# A nanobody against a toxin

The target is a toxin, or possibly one domain of it.

Target sequence: MKRTIQVMQEADADLKSIWFYGYWNFGINKAEDYARKLYQRFYHLEENELGRKRVDLGNAIFSMPHREHVIYYLVESENVFIMRVLHHSQDALSQISIPIWF

Starting nanobody: EVQLVESGGGVVQPGGSLRLSCAASGSIFDAFLAAWYRQAPGKQRELVALIFSDGSTFSADSVKGRFTISRVNAKDTVYLQMNSLRPEDTALYYCYMFLLSGGTLESYWGQGTLVTVSS

Predicted complex (target, then binder):
């Protein structure tokens, strides 16, 4: 079964912050490589095993680690909604803001 | 494959202005970001300004208040308005785009347009 990957607005903002941090601290090559590999991890979810189920964050919410970050996503039918990409030191409960009617 | 072509470079006196254009051969709708970089002889390439998909921008401290990046998706074009030019701004200016294509982010560079600021 092939899923559709959709990157949500808040995750897009997270990706921009991650790219900017990487650029200023490690240069363009590192920032590009990190962002490219993050997107590859998103699209891995099209046909592959889902990560850890996160009932503590809400129904149908999952997480998957990637280096210094954790990818949080909602799985609904054949769609995967990338909600956030947070540094592993951040508190997911305080950072995830999703509608309760999903 | 997307190709980027810069134009608008030239020779200008200090205090003058130039507007650089970067025309893309394909849609820039899926650009994660577009940017202008510059490289002076013997120096490393540096970020000048960037614009993200949502229109938010950043400019390096050395050009803040003098350079403005913008994009017009309908024209697949990114611009750099350069005002109050200084001799230190002399460099080869490169257009850069980081675009999502088929689930993969790919980087594209133009060949550069030369800006020379001298009296």
């Amino acid at each position: 079964m092939k899923r559709t990957i959709q990157v949500m607005q808040e995750a897009d903002a997270d990706l921009k912050s991650i790219w900017f941090y990487g650029y200023w601290n490690f240069g363009i090559n590192k920032a590009e490589d990190y962002a490219r590999k993050l997107y590859q991890r998103f699209y891995h979810l099209e046909e592959n095993e889902l990560g850890r189920k996160r009932v503590d964050l809400g129904n149908a919410i999952f997480s998957m680690p990637h280096r210094e970050h954790v990818i949080y996503y909602l799985v609904e039918s054949e769609n995967v909604f990338i909600m956030r990409v947070l540094h592993h030191s951040q508190d997911a409960l305080s950072q995830i803001s999703i509608p309760i009617w999903f | 494959e997307v190709q980027l072509v810069e134009s608008g470079g030239g020779v200008v006196q200090p205090g003058g202005s130039l507007r650089l254009s970067c025309a893309a051969s394909g849609s820039i709708f899926d650009a994660f970001l577009a940017a202008w970089y510059r490289q002076a002889p013997g120096k490393q390439r540096e970020l000048v300004a960037l614009i993200f998909s949502d229109g938010s921008t950043f400019s390096a401290d050395s050009v803040k208040g003098r350079f403005t990046i913008s994009r017009v998706n309908a024209k697949d074009t990114v611009y750099l308005q350069m005002n109050s030019l200084r001799p230190e701004d002399t460099a080869l200016y490169y257009c850069y785009m980081f675009l999502l294509s088929g689930g993969t982010l790919e980087s594209y560079w133009g060949q550069g347009t030369l800006v020379t600021v001298s009296s």

All structures here are models, and every statement about binding is a prediction drawn from a modeled interface rather than a measurement.

## The CDR3 and CDR2 aromatics

The first design put asparagine in place of the binder's Tyr96 and tryptophan in place of Phe98 (numbering runs sequentially along each chain). Predicted binding was reduced. In CDR3, Tyr96 had rested against the target's Ile28 and Glu32 and hydrogen-bonded to the latter, whereas the short asparagine made no lasting contact. Trp98 kept the phenylalanine's contacts with target Glu32 and Ala35 and added Trp19, apparently too little compensation.

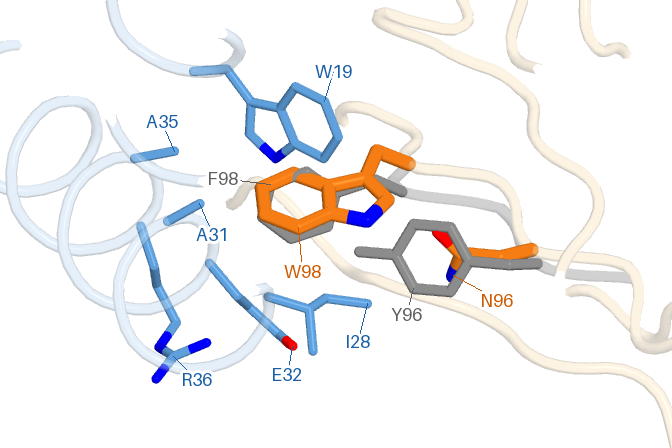
Replacements Tyr96 to asparagine and Phe98 to tryptophan near target Trp19, Ile28, Glu32 and Ala35, with old side chains gray, new ones orange and target residues blue. Throughout, dashed lines are the polar contacts of just the one model drawn; the text follows the consensus of the predictions, so the two can differ.

Glutamine in place of Phe52, methionine in place of Phe58 and lysine in place of Thr104 were together computed to be unfavorable. In CDR2, Met58 still covered target Phe20 and Trp24, but Gln52 only grazed Lys16, against which the phenylalanine had lain. Lys104 found no partner. The binder gained polar links to target Arg36 and Glu32 but lost its Asp54 salt bridge to Lys16 and some leucine packing on Trp19 and Arg36.

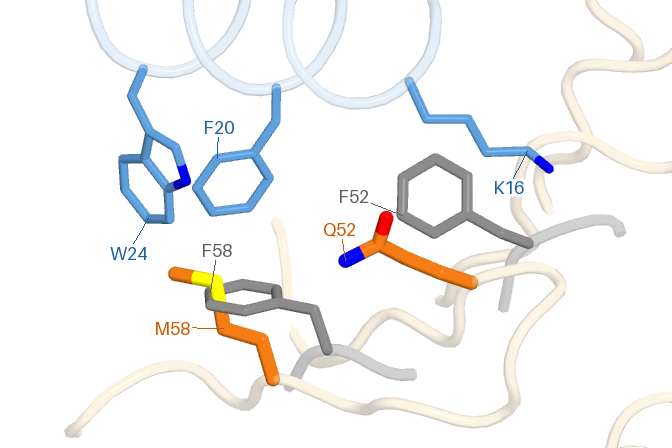
Glutamine at 52 and methionine at 58, with target Lys16, Phe20 and Trp24.

With threonine in place of Leu50 and arginine in place of Phe98, predicted binding was greatly reduced. The model could not place the nanobody reliably, so the new contacts are unknown. Leu50 had sat against target Trp19 and Phe20, and Phe98 against Glu32 and Ala35. Shrinking one hydrophobic side chain and charging the other probably weakened the middle of the interface.

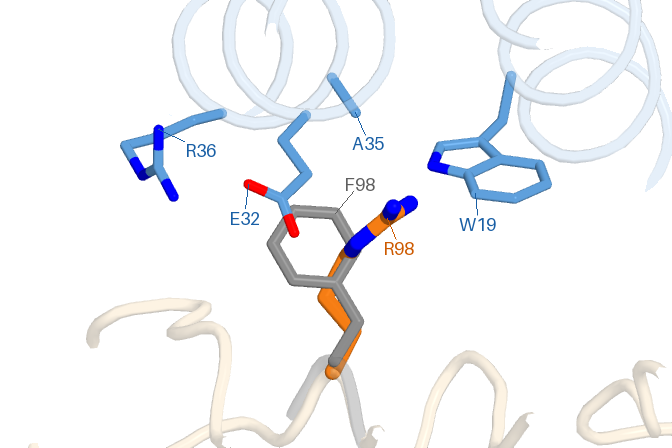
Arginine at 98, laid onto the earlier pose, with target Trp19, Glu32, Ala35 and Arg36.

## Around the target's Tyr39 and Lys16

The next design combined glutamine in place of Phe52 with tryptophan in place of Leu100, and predicted binding was reduced. The larger ring at CDR3 position 100 extended the leucine's contact with target Tyr39 to Tyr43. Gln52, however, again scarcely reached Lys16, and both the Asp54 salt bridge and the packing of binder Leu105 on Arg36 disappeared. Those recurring losses suggest that glutamine suited position 52 poorly.

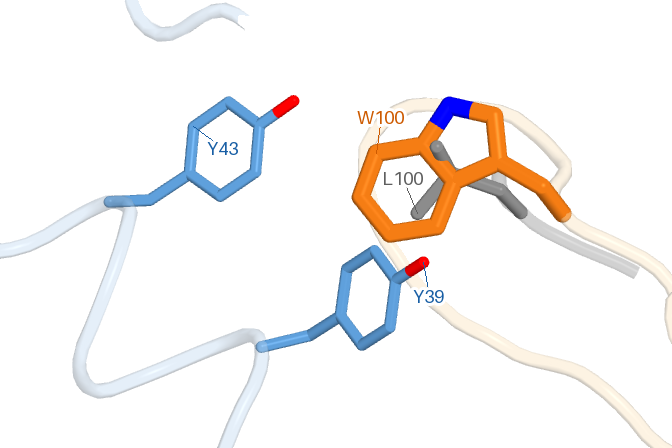
Tryptophan at 100 beside target Tyr39 and Tyr43.

Phenylalanine in place of Leu50, tyrosine in place of Phe52 and tryptophan in place of Leu105 were computed to be strongly unfavorable. No dependable pose emerged. Leu105 had nestled among target Ala35, Arg36 and Tyr39, with a backbone hydrogen bond to Arg36. Every replacement added bulk at an existing contact, so crowding is a plausible cause.

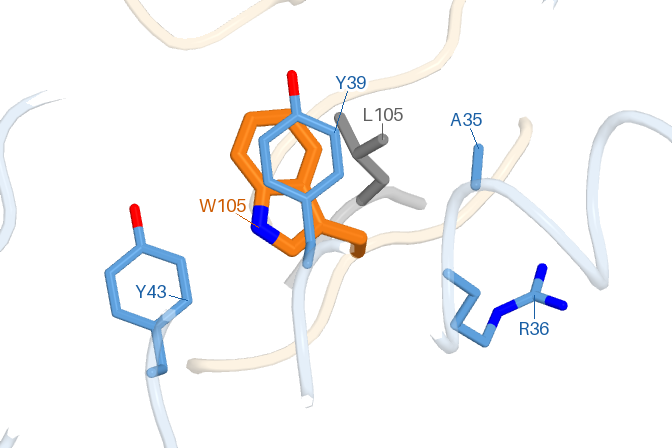
Tryptophan at 105 with target Ala35, Arg36, Tyr39 and Tyr43.

Predicted binding was also sharply reduced by isoleucine in place of Phe32, arginine in place of Ser53 and glutamate in place of Leu105. The docking became uncertain. In CDR1, Phe32 had spanned target Leu15, Lys16 and Trp19, a patch that isoleucine may cover less well, while Ser53 had only brushed Asp12. Glutamate at 105 might have paired with Arg36, but it would also have put a charge against Ala35 and Tyr39.

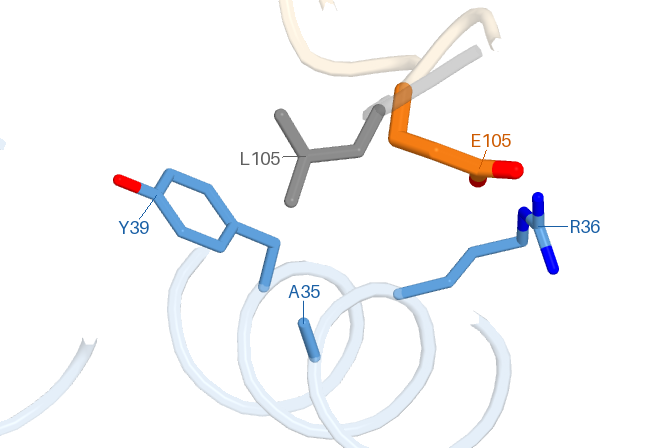
Glutamate at 105, superimposed on the earlier pose, with target Ala35, Arg36 and Tyr39.

Leucine in place of Phe32, tryptophan in place of Tyr96 and glutamine in place of Ser107 made a combination computed to be very unfavorable. Again the model settled on no trustworthy arrangement. The design had given up both the ring beside target Trp19 and the tyrosine hydroxyl available to Glu32, and either could have mattered. Ser107 had been only marginally in contact with Glu32 and Arg36.

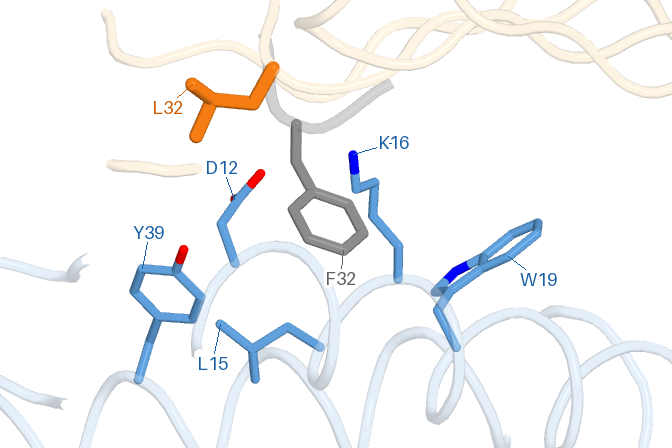
Leucine at 32, placed on the earlier pose, with target Asp12, Leu15, Lys16, Trp19 and Tyr39.

When the binder took leucine in place of Phe52, asparagine in place of Asp54 and leucine in place of Phe98, predicted binding was heavily reduced. With no reliable complex to inspect, only the old contacts offer a clue. The rings against target Lys16 and against Glu32 and Ala35 were gone, as was the charge that paired with Lys16. Leucine is hydrophobic too, but may not have matched those broad, flat surfaces.

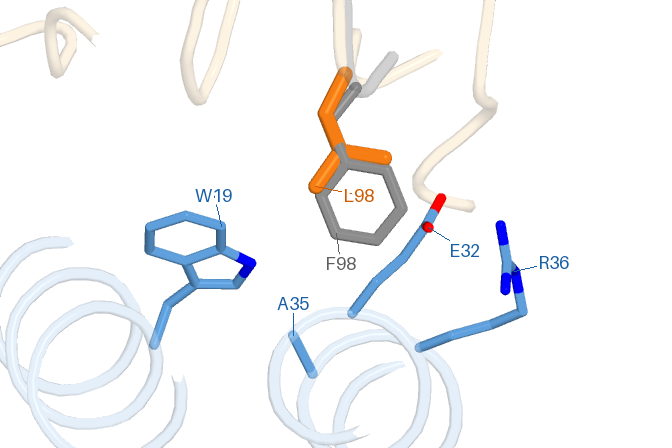
Leucine at 98 with target Trp19, Glu32, Ala35 and Arg36.

Tryptophan in place of Leu33, with isoleucine in place of Leu100, was computed to be unfavorable. In CDR1, Leu33 had touched only target Trp19. The tryptophan also reached Ala35 and Tyr39, while position 100 moved from Tyr39 to Tyr43. The whole nanobody shifted: its Phe32 left Leu15 and Trp19 for Tyr39, and its Tyr96 came off Ile28. The new contacts seem to have come at the expense of better ones.

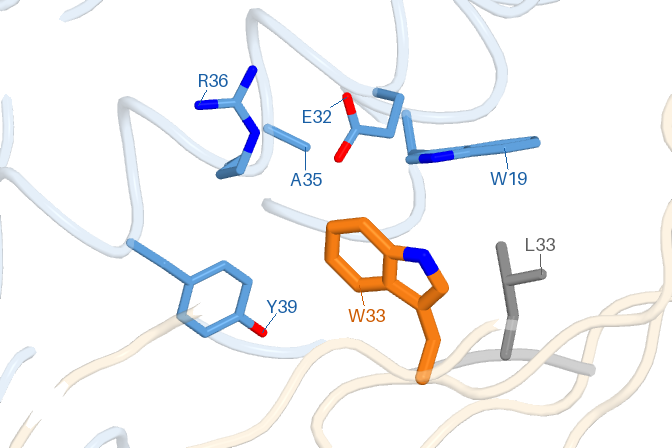
Tryptophan at 33 among target Trp19, Glu32, Ala35, Arg36 and Tyr39.

A chemically milder pair, tyrosine in place of Phe52 and isoleucine in place of Leu105, left predicted binding reduced. Tyr52 lay against target Lys16 as before. Ile105 kept Arg36 and Tyr39 and picked up Gln40, but lost Ala35 and the backbone hydrogen bond to Arg36. Branching close to the backbone may have seated the loop less well, even though binder Ser107 gained a hydrogen bond to Glu32.

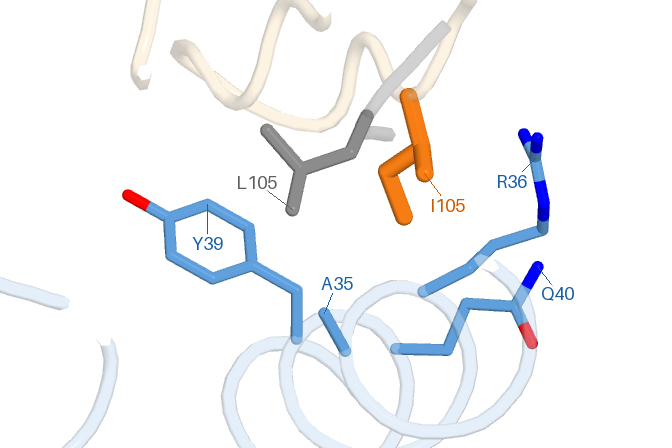
Isoleucine at 105 with target Ala35, Arg36, Tyr39 and Gln40.

## The CDR3 tip and CDR1

Leucine in place of Phe32, tyrosine in place of Phe98 and aspartate in place of Gly103 gave greatly reduced predicted binding. The pose was too uncertain to interpret. Gly103 had just skimmed target Tyr39 and Tyr43, and an acid there might be repelled by nearby Glu46. The design also lacked the CDR1 ring against Leu15, Lys16 and Trp19, so the cause could not be narrowed down.

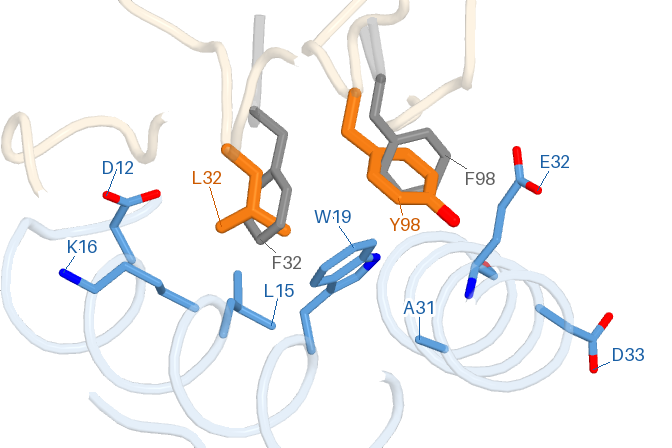
Leucine at 32 and tyrosine at 98, with target Leu15, Lys16, Trp19 and Glu32 among the residues drawn.

Asparagine in place of Asp54, valine in place of Ser56 and arginine in place of Gly103 improved predicted binding. Arg103 reached much farther than glycine, lying along target Tyr43 and forming a salt bridge with Glu46, despite the like charge of Lys2 nearby. Asn54 still touched Lys16 without the salt bridge, Val56 made no persistent contact where serine had grazed Lys16, and binder Phe98 gained Trp19. The arginine was the likeliest contributor, though it was not tested alone. This became the best design so far, and all three replacements were carried forward.

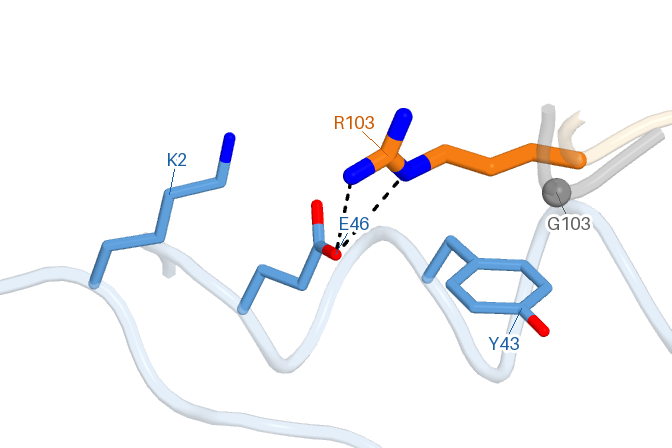
Arginine at 103 with target Lys2, Tyr43 and Glu46.

On that background, methionine in place of Ala34 and valine in place of Ser101 were computed to be strongly favorable. Neither position held a steady contact with the target before or after, so the contacts do not explain the gain. Position 34 usually points into a nanobody's core, and methionine may have supported CDR1 from beneath, or valine may have steadied CDR3. Both were kept in the new best design so far.

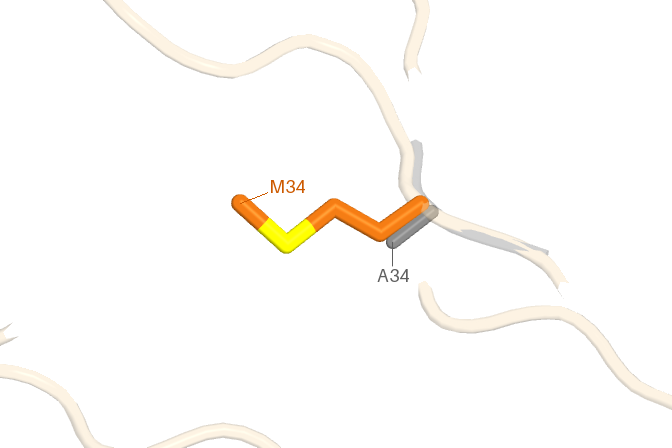
Methionine at 34, with no target residue close enough to be drawn.

## The pocket by the target's Trp19 and Glu32

Against that design, predicted binding was greatly reduced by glutamine in place of Phe32, lysine in place of Phe98 and isoleucine in place of Arg103. No convincing pose remained. Both phenylalanines had touched target Trp19, and the arginine had paired with Glu46. Any attraction between the new lysine and Glu32 was presumably too small to offset those losses.

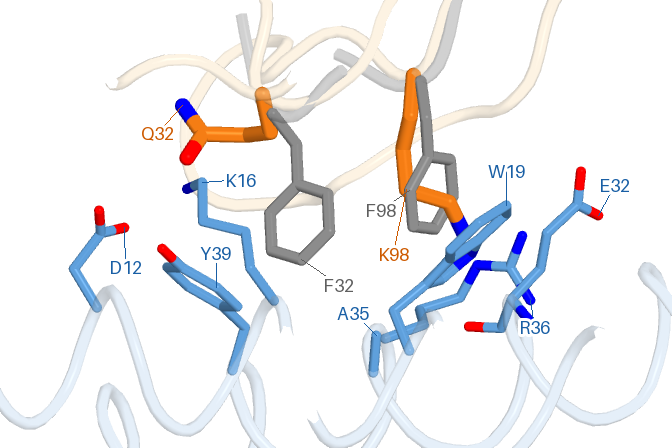
Glutamine at 32 and lysine at 98, overlaid on the earlier pose, with target Lys16, Trp19, Glu32 and Ala35 among the residues drawn.

Histidine in place of Asn54 and aspartate in place of Phe98 were computed to be highly unfavorable. His54 touched target Lys16 much as asparagine had. Asp98, by contrast, abandoned the ring's packing on Trp19, Glu32 and Ala35 and set a negative charge beside Glu32, the more likely source of the penalty. The binder's Tyr37, Tyr96 and Thr104 also lost contact with target Tyr23, Ile28 and Arg36, respectively.

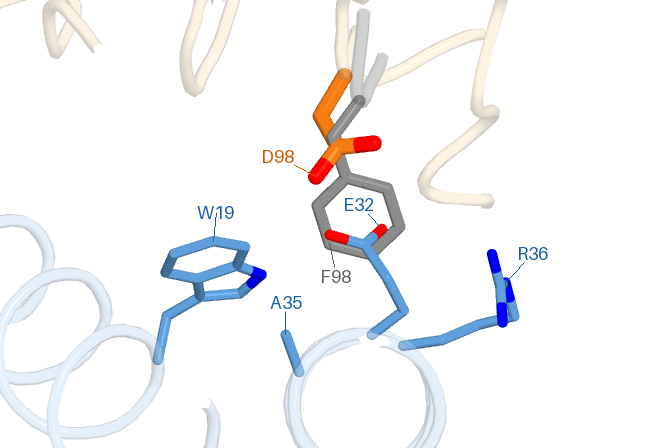
Aspartate at 98 with target Trp19, Glu32, Ala35 and Arg36.

With tyrosine in place of Phe98 and serine in place of Leu105, predicted binding was reduced. Tyr98 preserved the ring's contacts and added a hydrogen bond to the backbone of target Glu32. Ser105 still touched Arg36 but lost Ala35, Tyr39 and the backbone hydrogen bond, which probably cost more than the tyrosine offered. In CDR2, Leu50 also slipped off target Trp19, and Phe52 off Phe20.

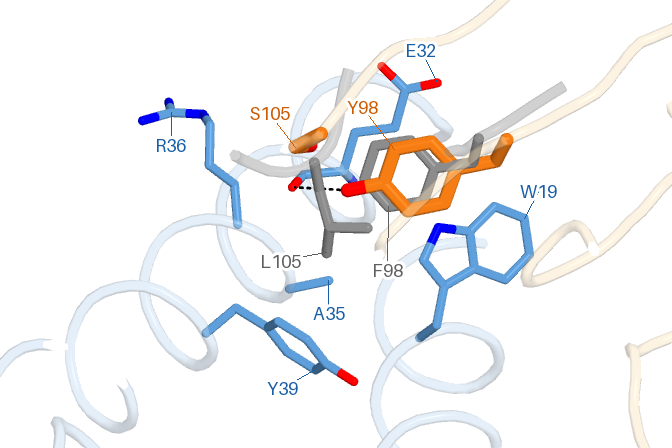
Tyrosine at 98 and serine at 105, with target Trp19, Glu32, Ala35, Arg36 and Tyr39.

## What this target wants

The best design overall carried Met34, Asn54, Val56, Val101 and Arg103. Its interface was modeled with confidence, and its predicted binding was greatly improved over the start.

Final nanobody: EVQLVESGGGVVQPGGSLRLSCAASGSIFDAFLMAWYRQAPGKQRELVALIFSNGVTFSADSVKGRFTISRVNAKDTVYLQMNSLRPEDTALYYCYMFLLVGRTLESYWGQGTLVTVSS

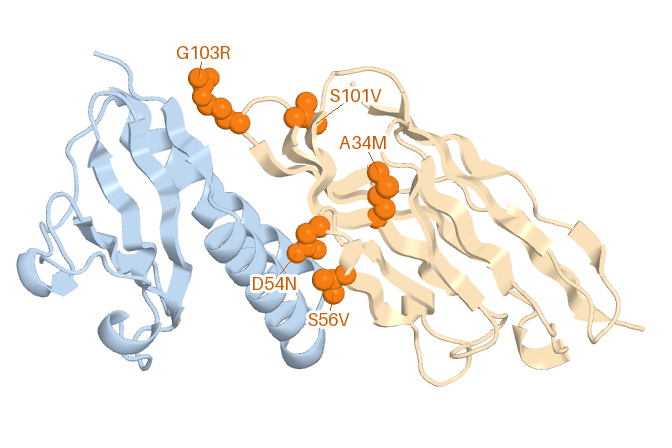
The final complex, with the target pale blue, the binder pale orange and the side chains that differ from the start as orange spheres.

The predictions favor a mostly hydrophobic surface laid across the target's helices. On the binder, that means phenylalanines at 32, 52 and 98 and leucines at 33 and 50 around target Trp19, with Phe58 covering Phe20 and Trp24. Tyrosine at 96 supplies both packing on Ile28 and a hydrogen bond to Glu32, while leucines at 100 and 105 meet Tyr39, the latter also fitting against Ala35 and Arg36.

At the rim, the predictions favor a long, positive side chain at 103 that can reach target Glu46, and they tolerate a neutral one at 54. Methionine at 34 with valine at 101 shows that positions outside the contact surface are worth exploring.

They argue against charge at 98, losing the ring at 32, glutamine at 52, changing Leu105, and bulk at 33 that may displace the nanobody. Because replacements always came in groups, these preferences for individual positions remain inferences.